Engineer: The target is the putative addiction module antidote protein from Tessaracoccus sp. MC1627, and the binder is a nanobody, each numbered sequentially along its chain.
Target sequence: MTTKKTEKSTPFDAADYLDGIDDVPSYLEIALEESAEDPTAVPRALGVIARSQNMSELARRVGMSRDGLYKALSDQGNPTWSTVLKVTNALGLRFTLHAA
Starting nanobody, the first reference: QVQLVESGGGLVQAGGSLRLSCAASGATSSLVFMTWFRQAPGKEREFVAAVMWRGSGTTYLPSVKGRFTISRDNAKNTVYLQMSSLKPEDTAVYYCGGRVRLGGLGVDDIDYWGQGTQVTVSS

Modelled complex:
């Protein structure tokens, strides 16, 4: 239950929608840069990407219900590292680490 | 610090077209989104369009989708709003905005604003 649901059944938030595949890698790269200061940046970015894609298909590929994936990647979600890795793999992405 | 300067506003008849420009200067490498908002008299400033400064993603207010196109030219540090099929309801002051991080694109999320350019669409 949140006041947001009773007030905003269809509010437009432009940041929730991406056009084009080029946005996904760039969006995630920026989120990774921000994660040094904000540990929730990458999960939230994945949520934006998931909502812009076929959420049901992504959930199927990672072995979660659609509602479960939606909640895990929401503003209040706390996804496991396993979930993050499954989502990024399903999007055709992988992390690369470099020394600072 | 980023400074934004809009230009290209004016008076146009309904059905006409205008192209707005927003020139950015200063620490422009920090930009993540460049945006256009508009504010009609007596109304709240509302989102119109955004483009990722790094990458190529765009998004639009649904009521302008198909009529307005946002684009960028990073070599000139400039973002554009091509407006076509203009209606009297599009009359407003148009503001360029810059956001330096991911997240929302509401009025309160924008880090830098230009001073605005007036667009008036006559019937």
């Amino acid at each position: 239950m949140t006041t947001k649901k009773t007030e905003k059944s269809t509010p437009f938030d432009a940041a929730d929608y991406l056009d084009g595949i080029d946005d996904v890698p760039s969006y995630l790269e920026i989120a990774l840069e921000e994660s040094a200061e904000d540990p929730t940046a990458v999960p939230r970015a994945l949520g934006v990407i998931a909502r812009s894609q076929n959420m049901s298909e992504l959930a199927r590929r990672v072995g979660m219900s659609r509602d479960g994936l939606y909640k895990a990647l929401s503003d209040q979600g706390n996804p496991t590292w396993s979930t993050v890795l499954k989502v990024t793999n399903a999007l055709g992405l992988r992390f690369t680490l470099h020394a600072a | 610090q980023v400074q934004l300067v809009e230009s290209g506003g004016g008076l146009v008849q309904a059905g006409g077209s205008l192209r707005l420009s927003c020139a950015a200067s200063g620490a422009t490498s920090s930009l993540v989104f460049m945006t256009w908002f508009r504010q009609a008299p007596g109304k709240e400033r509302e989102f119109v369009a955004a483009v990722m400064w790094r990458g190529s993603g765009t998004t639009y207010l649904p009521s302008v989708k198909g009529r307005f196109t946002i684009s960028r030219d990073n070599a000139k540090n400039t973002v554009y709003l091509q407006m076509s099929s203009l209606k009297p309801e599009d009359t407003a002051v148009y503001y360029c905005g810059g956001r330096v991080r991911l997240g929302g694109l509401g009025v309160d999320d924008i880090d830098y604003w230009g001073q605005g350019t007036q667009v008036t669409v006559s019937s």

Analyst: The structures and outcomes here all come from a prediction model, and no experiment has confirmed any of them.

Engineer: The first variant has V to I at position 32 in CDR1, M to K at position 52 in CDR2, and R to Y at position 101 and G to V at position 103 in CDR3. Are these edits likely to strengthen binding?

Analyst: No, the prediction is that they weaken it, by a wide margin. In the reference, binder V32 packs against target I30 and M52 against target Y27, while R101 and G103 only graze target E34 and A15. With the edits in, the model finds no complex it can trust, so no new contacts can be read. Putting lysine's charge where greasy M52 met Y27 may contribute, but the edits came together and none can be singled out. The reference stands.

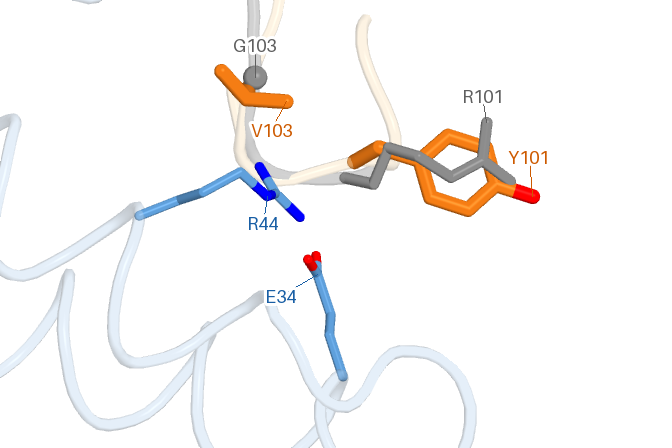
R101Y and G103V laid onto the earlier design's pose, with target residues E34 and R44; the old side chains are gray, the new ones orange and the target blue. Each close-up shows one of several predicted models, with close polar atoms joined by dashes; the description keeps to bonds found in a majority of the models.

Engineer: If G to R at position 103, in CDR3, went into the binder alone, would the complex with the target be more or less stable?

Analyst: Less stable, by a large predicted margin. G103 has only a light touch on target A15, and the model can't place the R103 version reliably. So little contact was at stake that the contacts don't explain the size of the drop. A long, charged side chain may simply not suit this loop as it stands. The reference is unchanged.

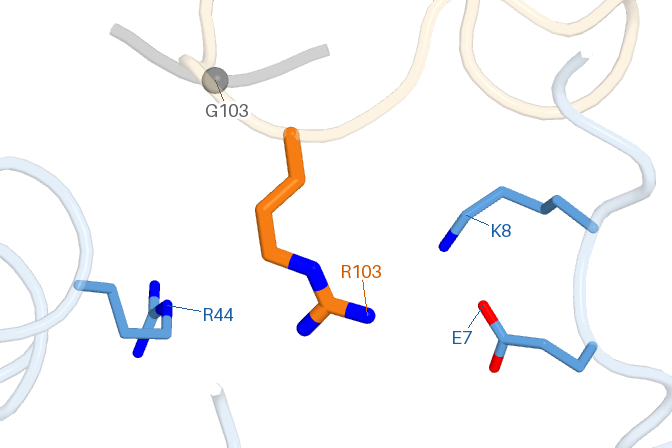
G103R, with target residues E7, K8 and R44.

Engineer: Next is G to R at position 104, also in CDR3. Is that edit deleterious to binding of the target?

Analyst: No, it is predicted to be neutral. G104 sits lightly against target D13, and R104 instead brushes P11, F12 and D75. Arginine's charge is opposite to that of D75, but the touch is slight, which may be why nothing is gained. The reference stays.

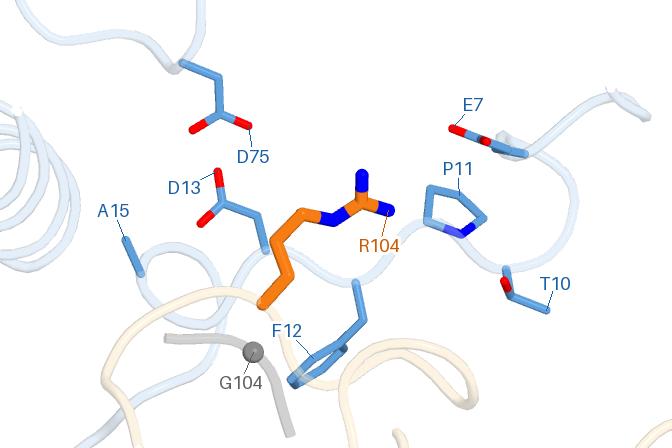
G104R, with target residues E7, T10, P11, F12, D13, A15 and D75.

Engineer: In what direction, if any, would L to I at position 102, in CDR3, move binding to the target?

Analyst: Downward, plainly, in the prediction. L102 packs on target Y27, I30, A31 and E34, and its backbone hydrogen-bonds to E34. I102 keeps all of that and adds A41, A45 and a backbone bond to R44. But the binder shifts: F33 now packs on Y27, and binder R99 and R101 come close to target R44. That gathering of positive charge may outweigh the added contact. The reference keeps L102.

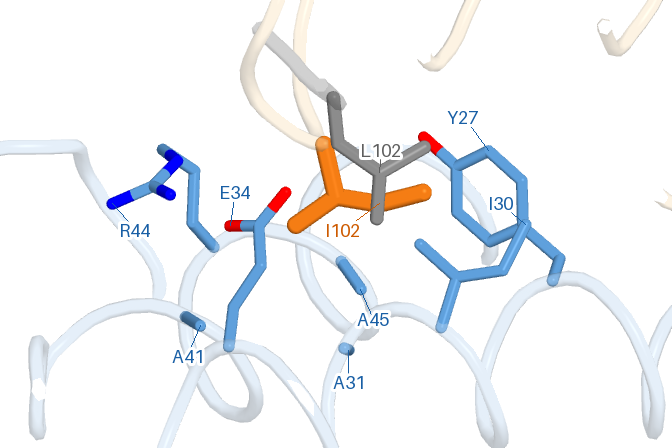
L102I, with target residues Y27, I30, A31, E34, A41, R44 and A45.

Engineer: Is T to W at position 58, in CDR2, likely to strengthen binding?

Analyst: Yes, likely, and by a plain margin. T58 merely touches target D19. W58 packs on D19, G20 and D22, and its backbone pairs with the backbone of D19 and G20. Nearby, S56 gains backbone pairing with D22, Y60 a backbone hydrogen bond to D19, and L61 packing on F12. The likely reason is size: a broad aromatic ring covers surface that threonine can't reach. This variant becomes the new reference.

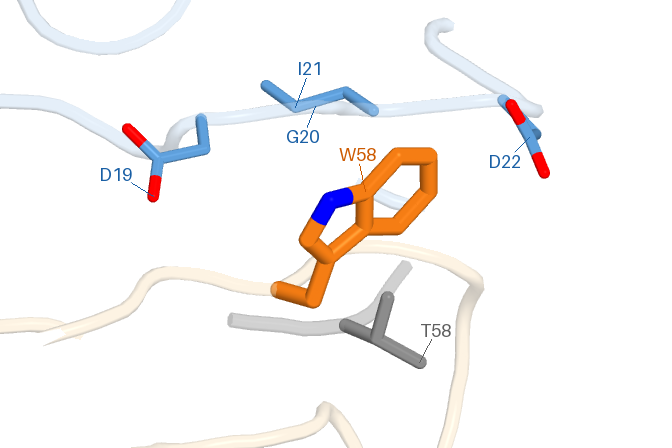
T58W, with target residues D19, G20, I21 and D22.

Engineer: If R to A at position 54 in CDR2 and L to Y at position 102 went in together, would the complex be more or less stable?

Analyst: Less stable, by a large predicted margin. R54 packs on target I30 and forms a salt bridge with E33, while L102 fills the patch formed by Y27, I30, A31 and E34. The model gives no dependable arrangement for the pair of edits. Alanine has no charge to offer E33, which probably hurts, though the share owed to Y102 can't be separated. The reference is kept.

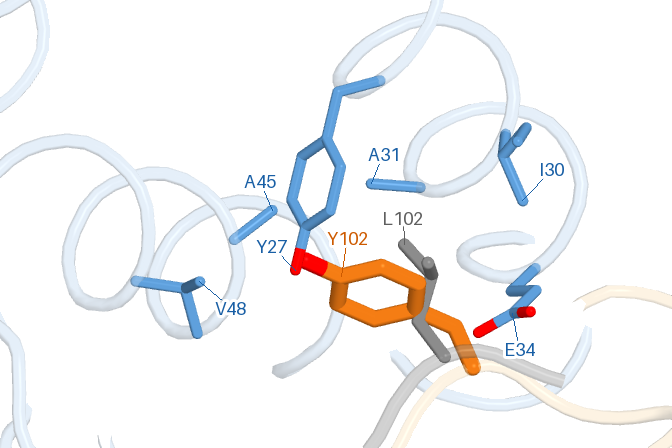
L102Y laid onto the earlier design's pose, with target residues Y27, I30, A31, E34, A45 and V48.

Engineer: The next variant combines F to Y at position 33 in CDR1, S to N at position 56 and T to G at position 59 in CDR2, and R to M at position 101. Are these edits deleterious to binding?

Analyst: Yes, deleterious, by a plain predicted margin. Y33 still packs on target L18, and M101 grazes E34 as R101 did. N56 keeps its backbone pairing with D22 but loses the side-chain hydrogen bonds S56 made to the backbone of D22 and D23. G59 only touches L18, where T59 packed. The binder also shifts, and F47 trades F12 and A14 for Y17. Glycine's lack of a side chain may matter here, but the edits can't be separated. The reference stands.

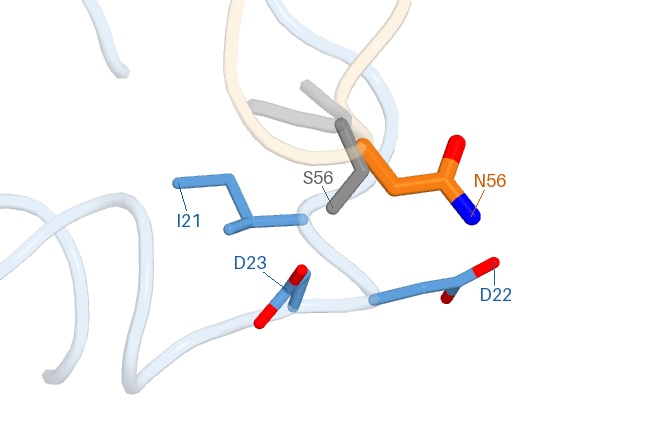
S56N, with target residues I21, D22 and D23.

Engineer: In what direction, if any, would D to L at position 109, in CDR3, move binding?

Analyst: Downward, and far, in the prediction. D109 has no steady contact with the target, whereas L109 packs on target E7. The binder shifts, and L61 and P62 lose their packing on F12, though the T59 side chain gains a hydrogen bond to the backbone of Y17. A greasy side chain against a charged one is probably a poor trade. The reference keeps D109.

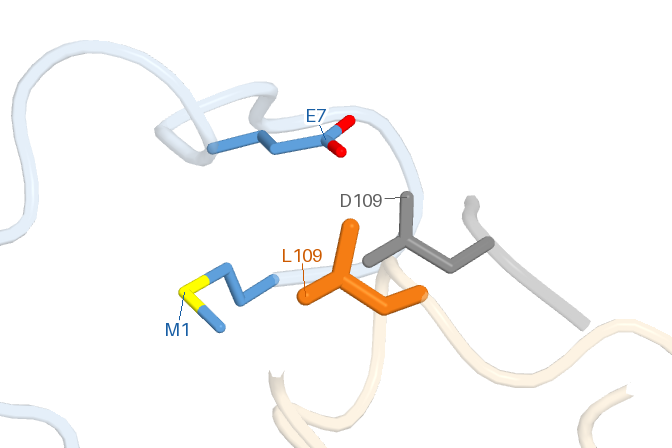
D109L, with target residues M1 and E7.

Engineer: One position earlier, is D to F at position 108 likely to strengthen binding?

Analyst: No, it is probably neutral. D108 has no steady target contact, and F108 only skims target E7. The one loss is the S56 side chain's hydrogen bond to the backbone of D23. Position 108 seems to sit too far out for its side chain to matter much. The reference is unchanged.

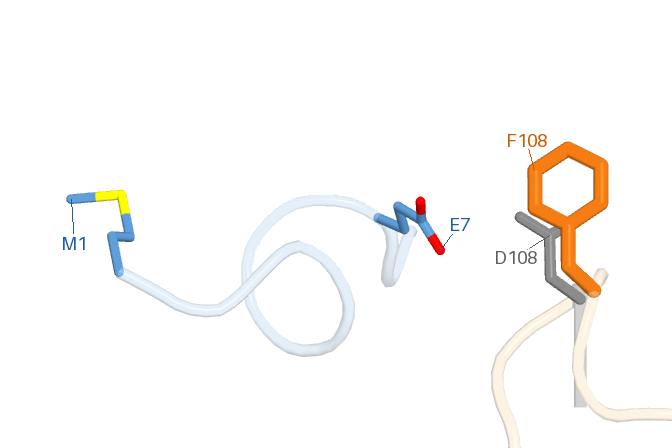
D108F, with target residues M1 and E7.

Engineer: If R to S at position 54 and G to D at position 106, in CDR3, went into the binder, would the complex be more or less stable?

Analyst: Less stable, by a large predicted margin. R54 brings its packing on target I30 and its salt bridge with E33, while G106 has no steady contact. The predicted complex is too uncertain to show what replaces them. Serine is short and uncharged, so it can't supply that salt bridge, a likely part of the loss. D106 may add to it. The reference stays.

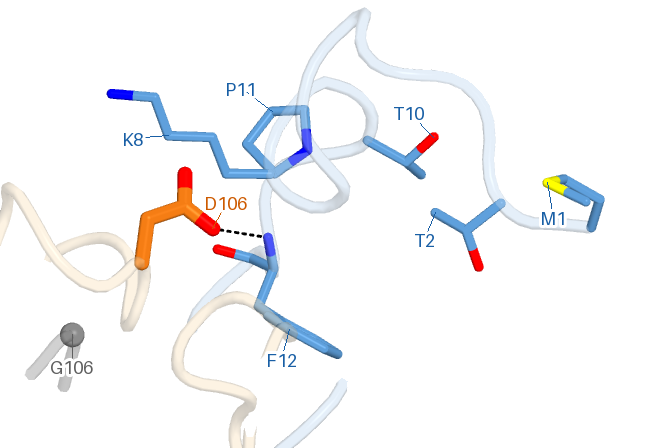
G106D, with target residues M1, T2, K8, T10, P11 and F12.

Engineer: Now S to L at position 56, G to P at position 57, R to L at position 101 and D to N at position 109. Are they deleterious to binding?

Analyst: Yes, strongly so in the prediction. S56 is well tied to target D22 and D23, through backbone pairing and side-chain hydrogen bonds. G57 lightly touches L18, G20 and I21, R101 grazes E34, and D109 reaches nothing steadily. The model can't settle on a binding arrangement for the variant. Leucine can't make the hydrogen bonds of the S56 side chain, which probably counts, but the edits remain entangled. The reference holds.

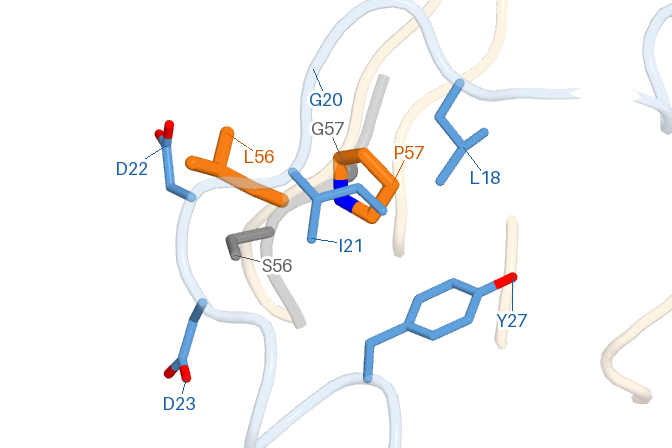
S56L and G57P laid onto the earlier design's pose, with target residues L18, G20, I21, D22, D23 and Y27.

Engineer: In what direction, if any, would S to N at position 56 together with L to F at position 105, in CDR3, move binding?

Analyst: Upward, plainly, in the prediction. N56 extends the backbone pairing from target D22 to D23, and its side chain hydrogen-bonds with D22 in place of the bonds S56 made to the backbone. F105 packs on A14 and A15, where L105 reached only A14. Phenylalanine's larger surface may help, though the two edits can't be told apart, and N56 has already appeared in a weaker combination. This variant is the new reference.

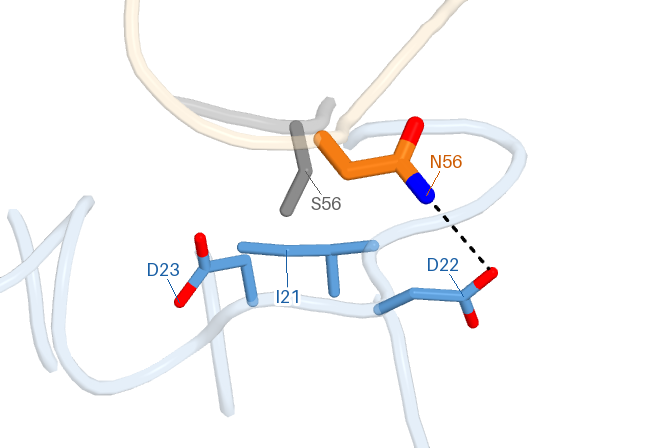
S56N, with target residues I21, D22 and D23.

Engineer: Are W to T at position 58 and F to I at position 105 likely to strengthen binding?

Analyst: No, they probably weaken it, by a wide margin. T58 only brushes target Y17 and G20, giving up the backbone pairing and packing of W58. I105 packs on F12 instead of A14 and A15. The binder shifts, F33 loses L18, and N56 loses its backbone pairing and side-chain bond with D22. Threonine is probably too small to fill tryptophan's place, though I105 may share the blame. The reference stands.

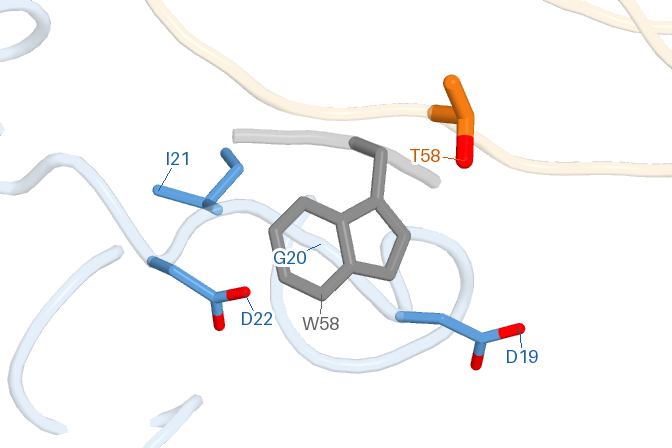
W58T, with target residues D19, G20, I21 and D22.

Engineer: If G to F at position 106 went in alone, would the complex be more or less stable?

Analyst: Less stable, by a plain predicted margin. G106 touches nothing steadily, while F106 packs on target D13, and the T59 side chain gains a hydrogen bond to the backbone of Y17. No contact is seen to be lost, so the contacts don't explain the decline. The reference keeps G106.

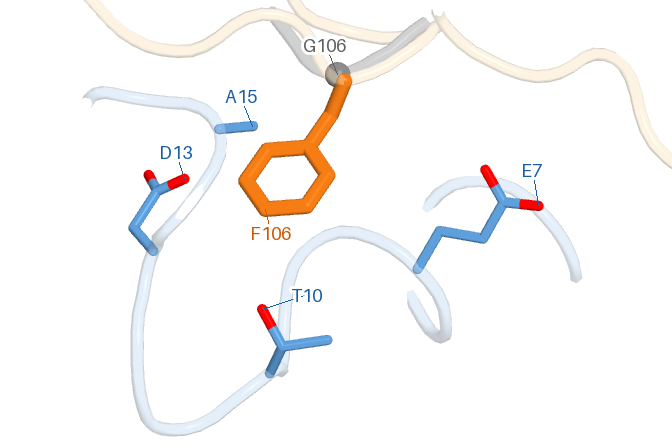
G106F, with target residues E7, T10, D13 and A15.

Engineer: The next variant has R to V at position 54, G to H at position 55, T to Y at position 59 and L to E at position 102. Are these edits deleterious?

Analyst: Yes, by a large predicted margin. They replace the R54 salt bridge with target E33, a light touch of G55 on D23 and S26, the packing of T59 on A14 and L18, and L102's place against Y27, I30, A31 and E34. No reliable complex emerges. E102 would put a negative charge where L102 met negative E34, a plausible problem among several. The reference is unchanged.

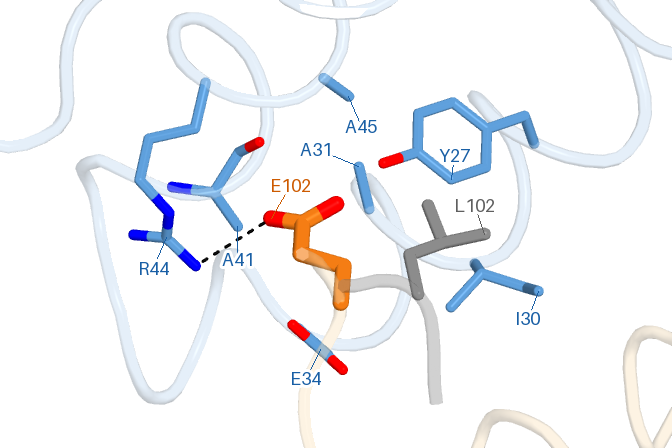
L102E, with target residues Y27, I30, A31, E34, A41, R44 and A45.

Engineer: In what direction, if any, would T to S at position 59 and L to T at position 102 move binding?

Analyst: Downward, and far, in the prediction. T59 packs on target A14 and L18, and L102 on the Y27, I30, A31 and E34 patch. The model offers no trustworthy view of the new contacts. Threonine is smaller and more polar than leucine, so it probably fills that patch poorly, but S59 can't be cleared. The reference stays.

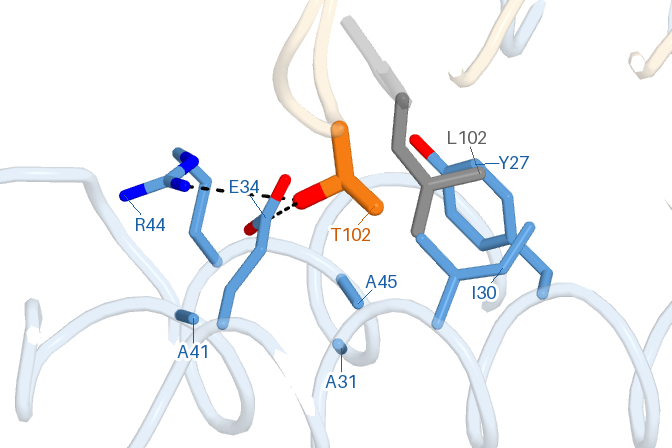
L102T, with target residues Y27, I30, A31, E34, A41, R44 and A45.

Engineer: Are F to V at position 33 and N to T at position 56 likely to strengthen binding?

Analyst: No, they probably weaken it, by a wide margin. F33 packs on target L18 and Y27, and V33 reaches neither steadily. T56 stays busy: it keeps backbone pairing with D22, hydrogen-bonds through its side chain to the backbone of D22 and D23, and packs on both. Losing the large aromatic at 33 is therefore the likelier cause, though not an isolated one. The reference holds.

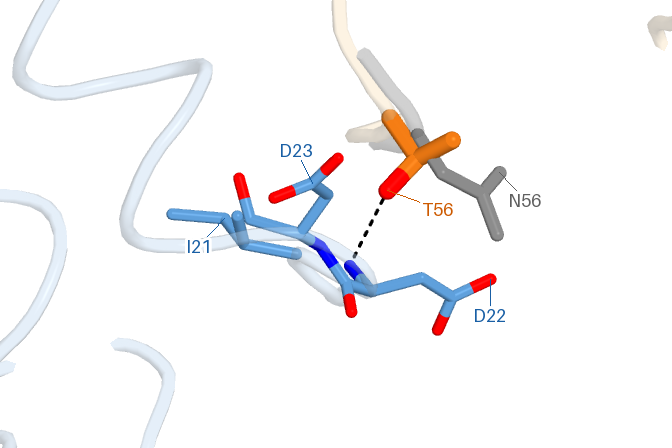
N56T, with target residues I21, D22 and D23.

Engineer: If G to A at position 57, V to L at position 100, G to R at position 103 and G to F at position 106 went in together, would the complex be more or less stable?

Analyst: More stable, by a plain predicted margin. A57 packs on target I21, and L100 grazes E34. R103 packs on R44 despite the like charge. F106 packs on P11, F12 and D13, G104 gains a backbone hydrogen bond to D13, and the T59 side chain bonds to the backbone of Y17. F106 meeting greasy P11 and F12 may help. Yet R103 and F106 each looked harmful alone, against earlier references, so the credit belongs to the combination. This is the new reference.

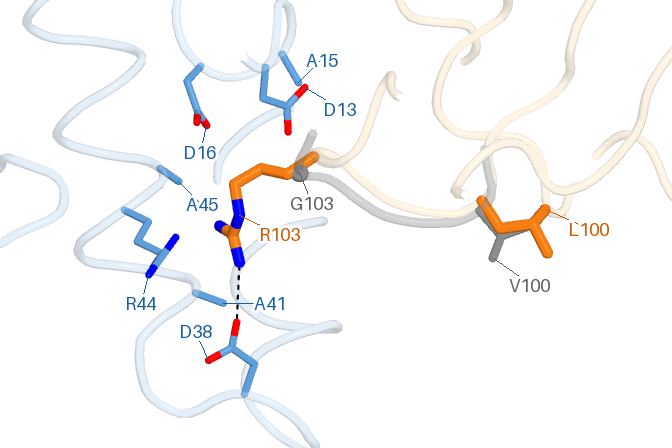
G103R and V100L, with target residues D13, A15, D16, D38, A41, R44 and A45.

Engineer: Now M to F at position 52, A to G at position 57, W to T at position 58 and F to D at position 106. Are they deleterious to binding?

Analyst: Yes, by a large predicted margin. F52 gains packing on target D23 and I30, and G57 a backbone bond to D23. But T58 only touches Y17, D106 merely grazes K8, S9 and T10, and G57 gives up I21. The binder shifts, F47 loses A14, and N56 loses its backbone pairing with D22. Giving up two large aromatics probably outweighs what F52 adds, though the edits can't be separated. The reference stands.

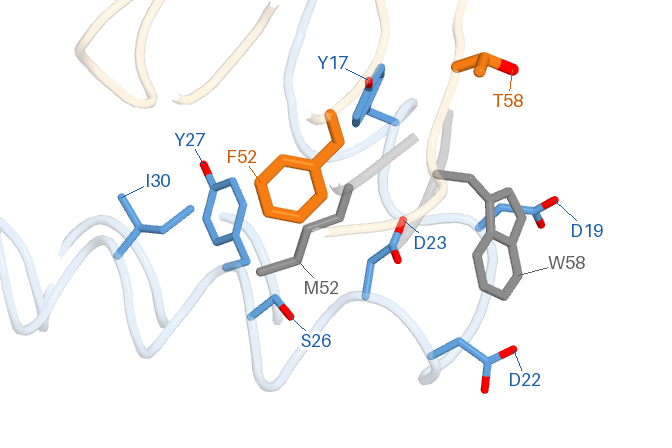
M52F and W58T, with target residues Y17, D19, D22, D23, S26, Y27 and I30.

Engineer: Which design is best overall?

Analyst: The current reference, with N56, A57, W58, L100, R103, F105 and F106. It is predicted to bind far better than the start, with moderate confidence in its interface.
Final nanobody: QVQLVESGGGLVQAGGSLRLSCAASGATSSLVFMTWFRQAPGKEREFVAAVMWRGNAWTYLPSVKGRFTISRDNAKNTVYLQMSSLKPEDTAVYYCGGRLRLRGFFVDDIDYWGQGTQVTVSS

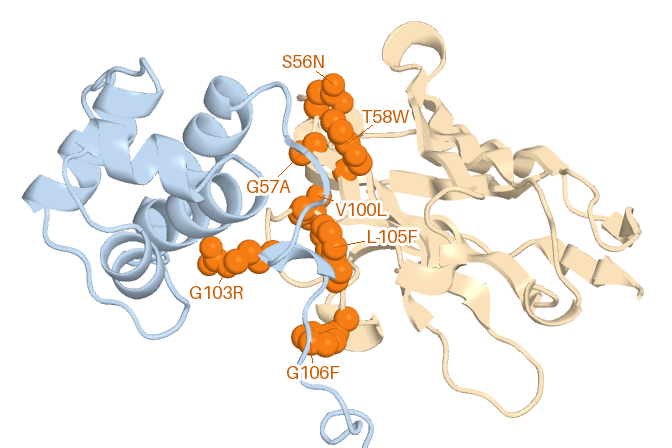
The whole final complex, with the target pale blue, the binder pale orange and the side chains that differ from the start shown as orange spheres.

Engineer: What does this target want from a binder?

Analyst: The predictions favor leucine at 102 against target Y27, I30, A31 and E34: isoleucine alone is worse, and tyrosine, glutamate and threonine all sit in failed combinations. They favor arginine at 54, facing E33; its uncharged replacements fail too, always in company. Tryptophan at 58, over D19, G20 and D22, has the clearest support, since it helps alone.

Position 33 seems to want a large aromatic, and position 56 a small polar residue beside D22 and D23, with serine and asparagine both workable. Phenylalanine at 105 and 106 suits the stretch from P11 to A15, but 106 depends on its neighbors, as does arginine at 103. Threonine at 59 is best left alone, though its replacements were never tested singly. What to avoid is a greasy residue at 109, small residues at 58, and loss of the positive charge at 54. Positions 104 and 108 tolerate change but offer little.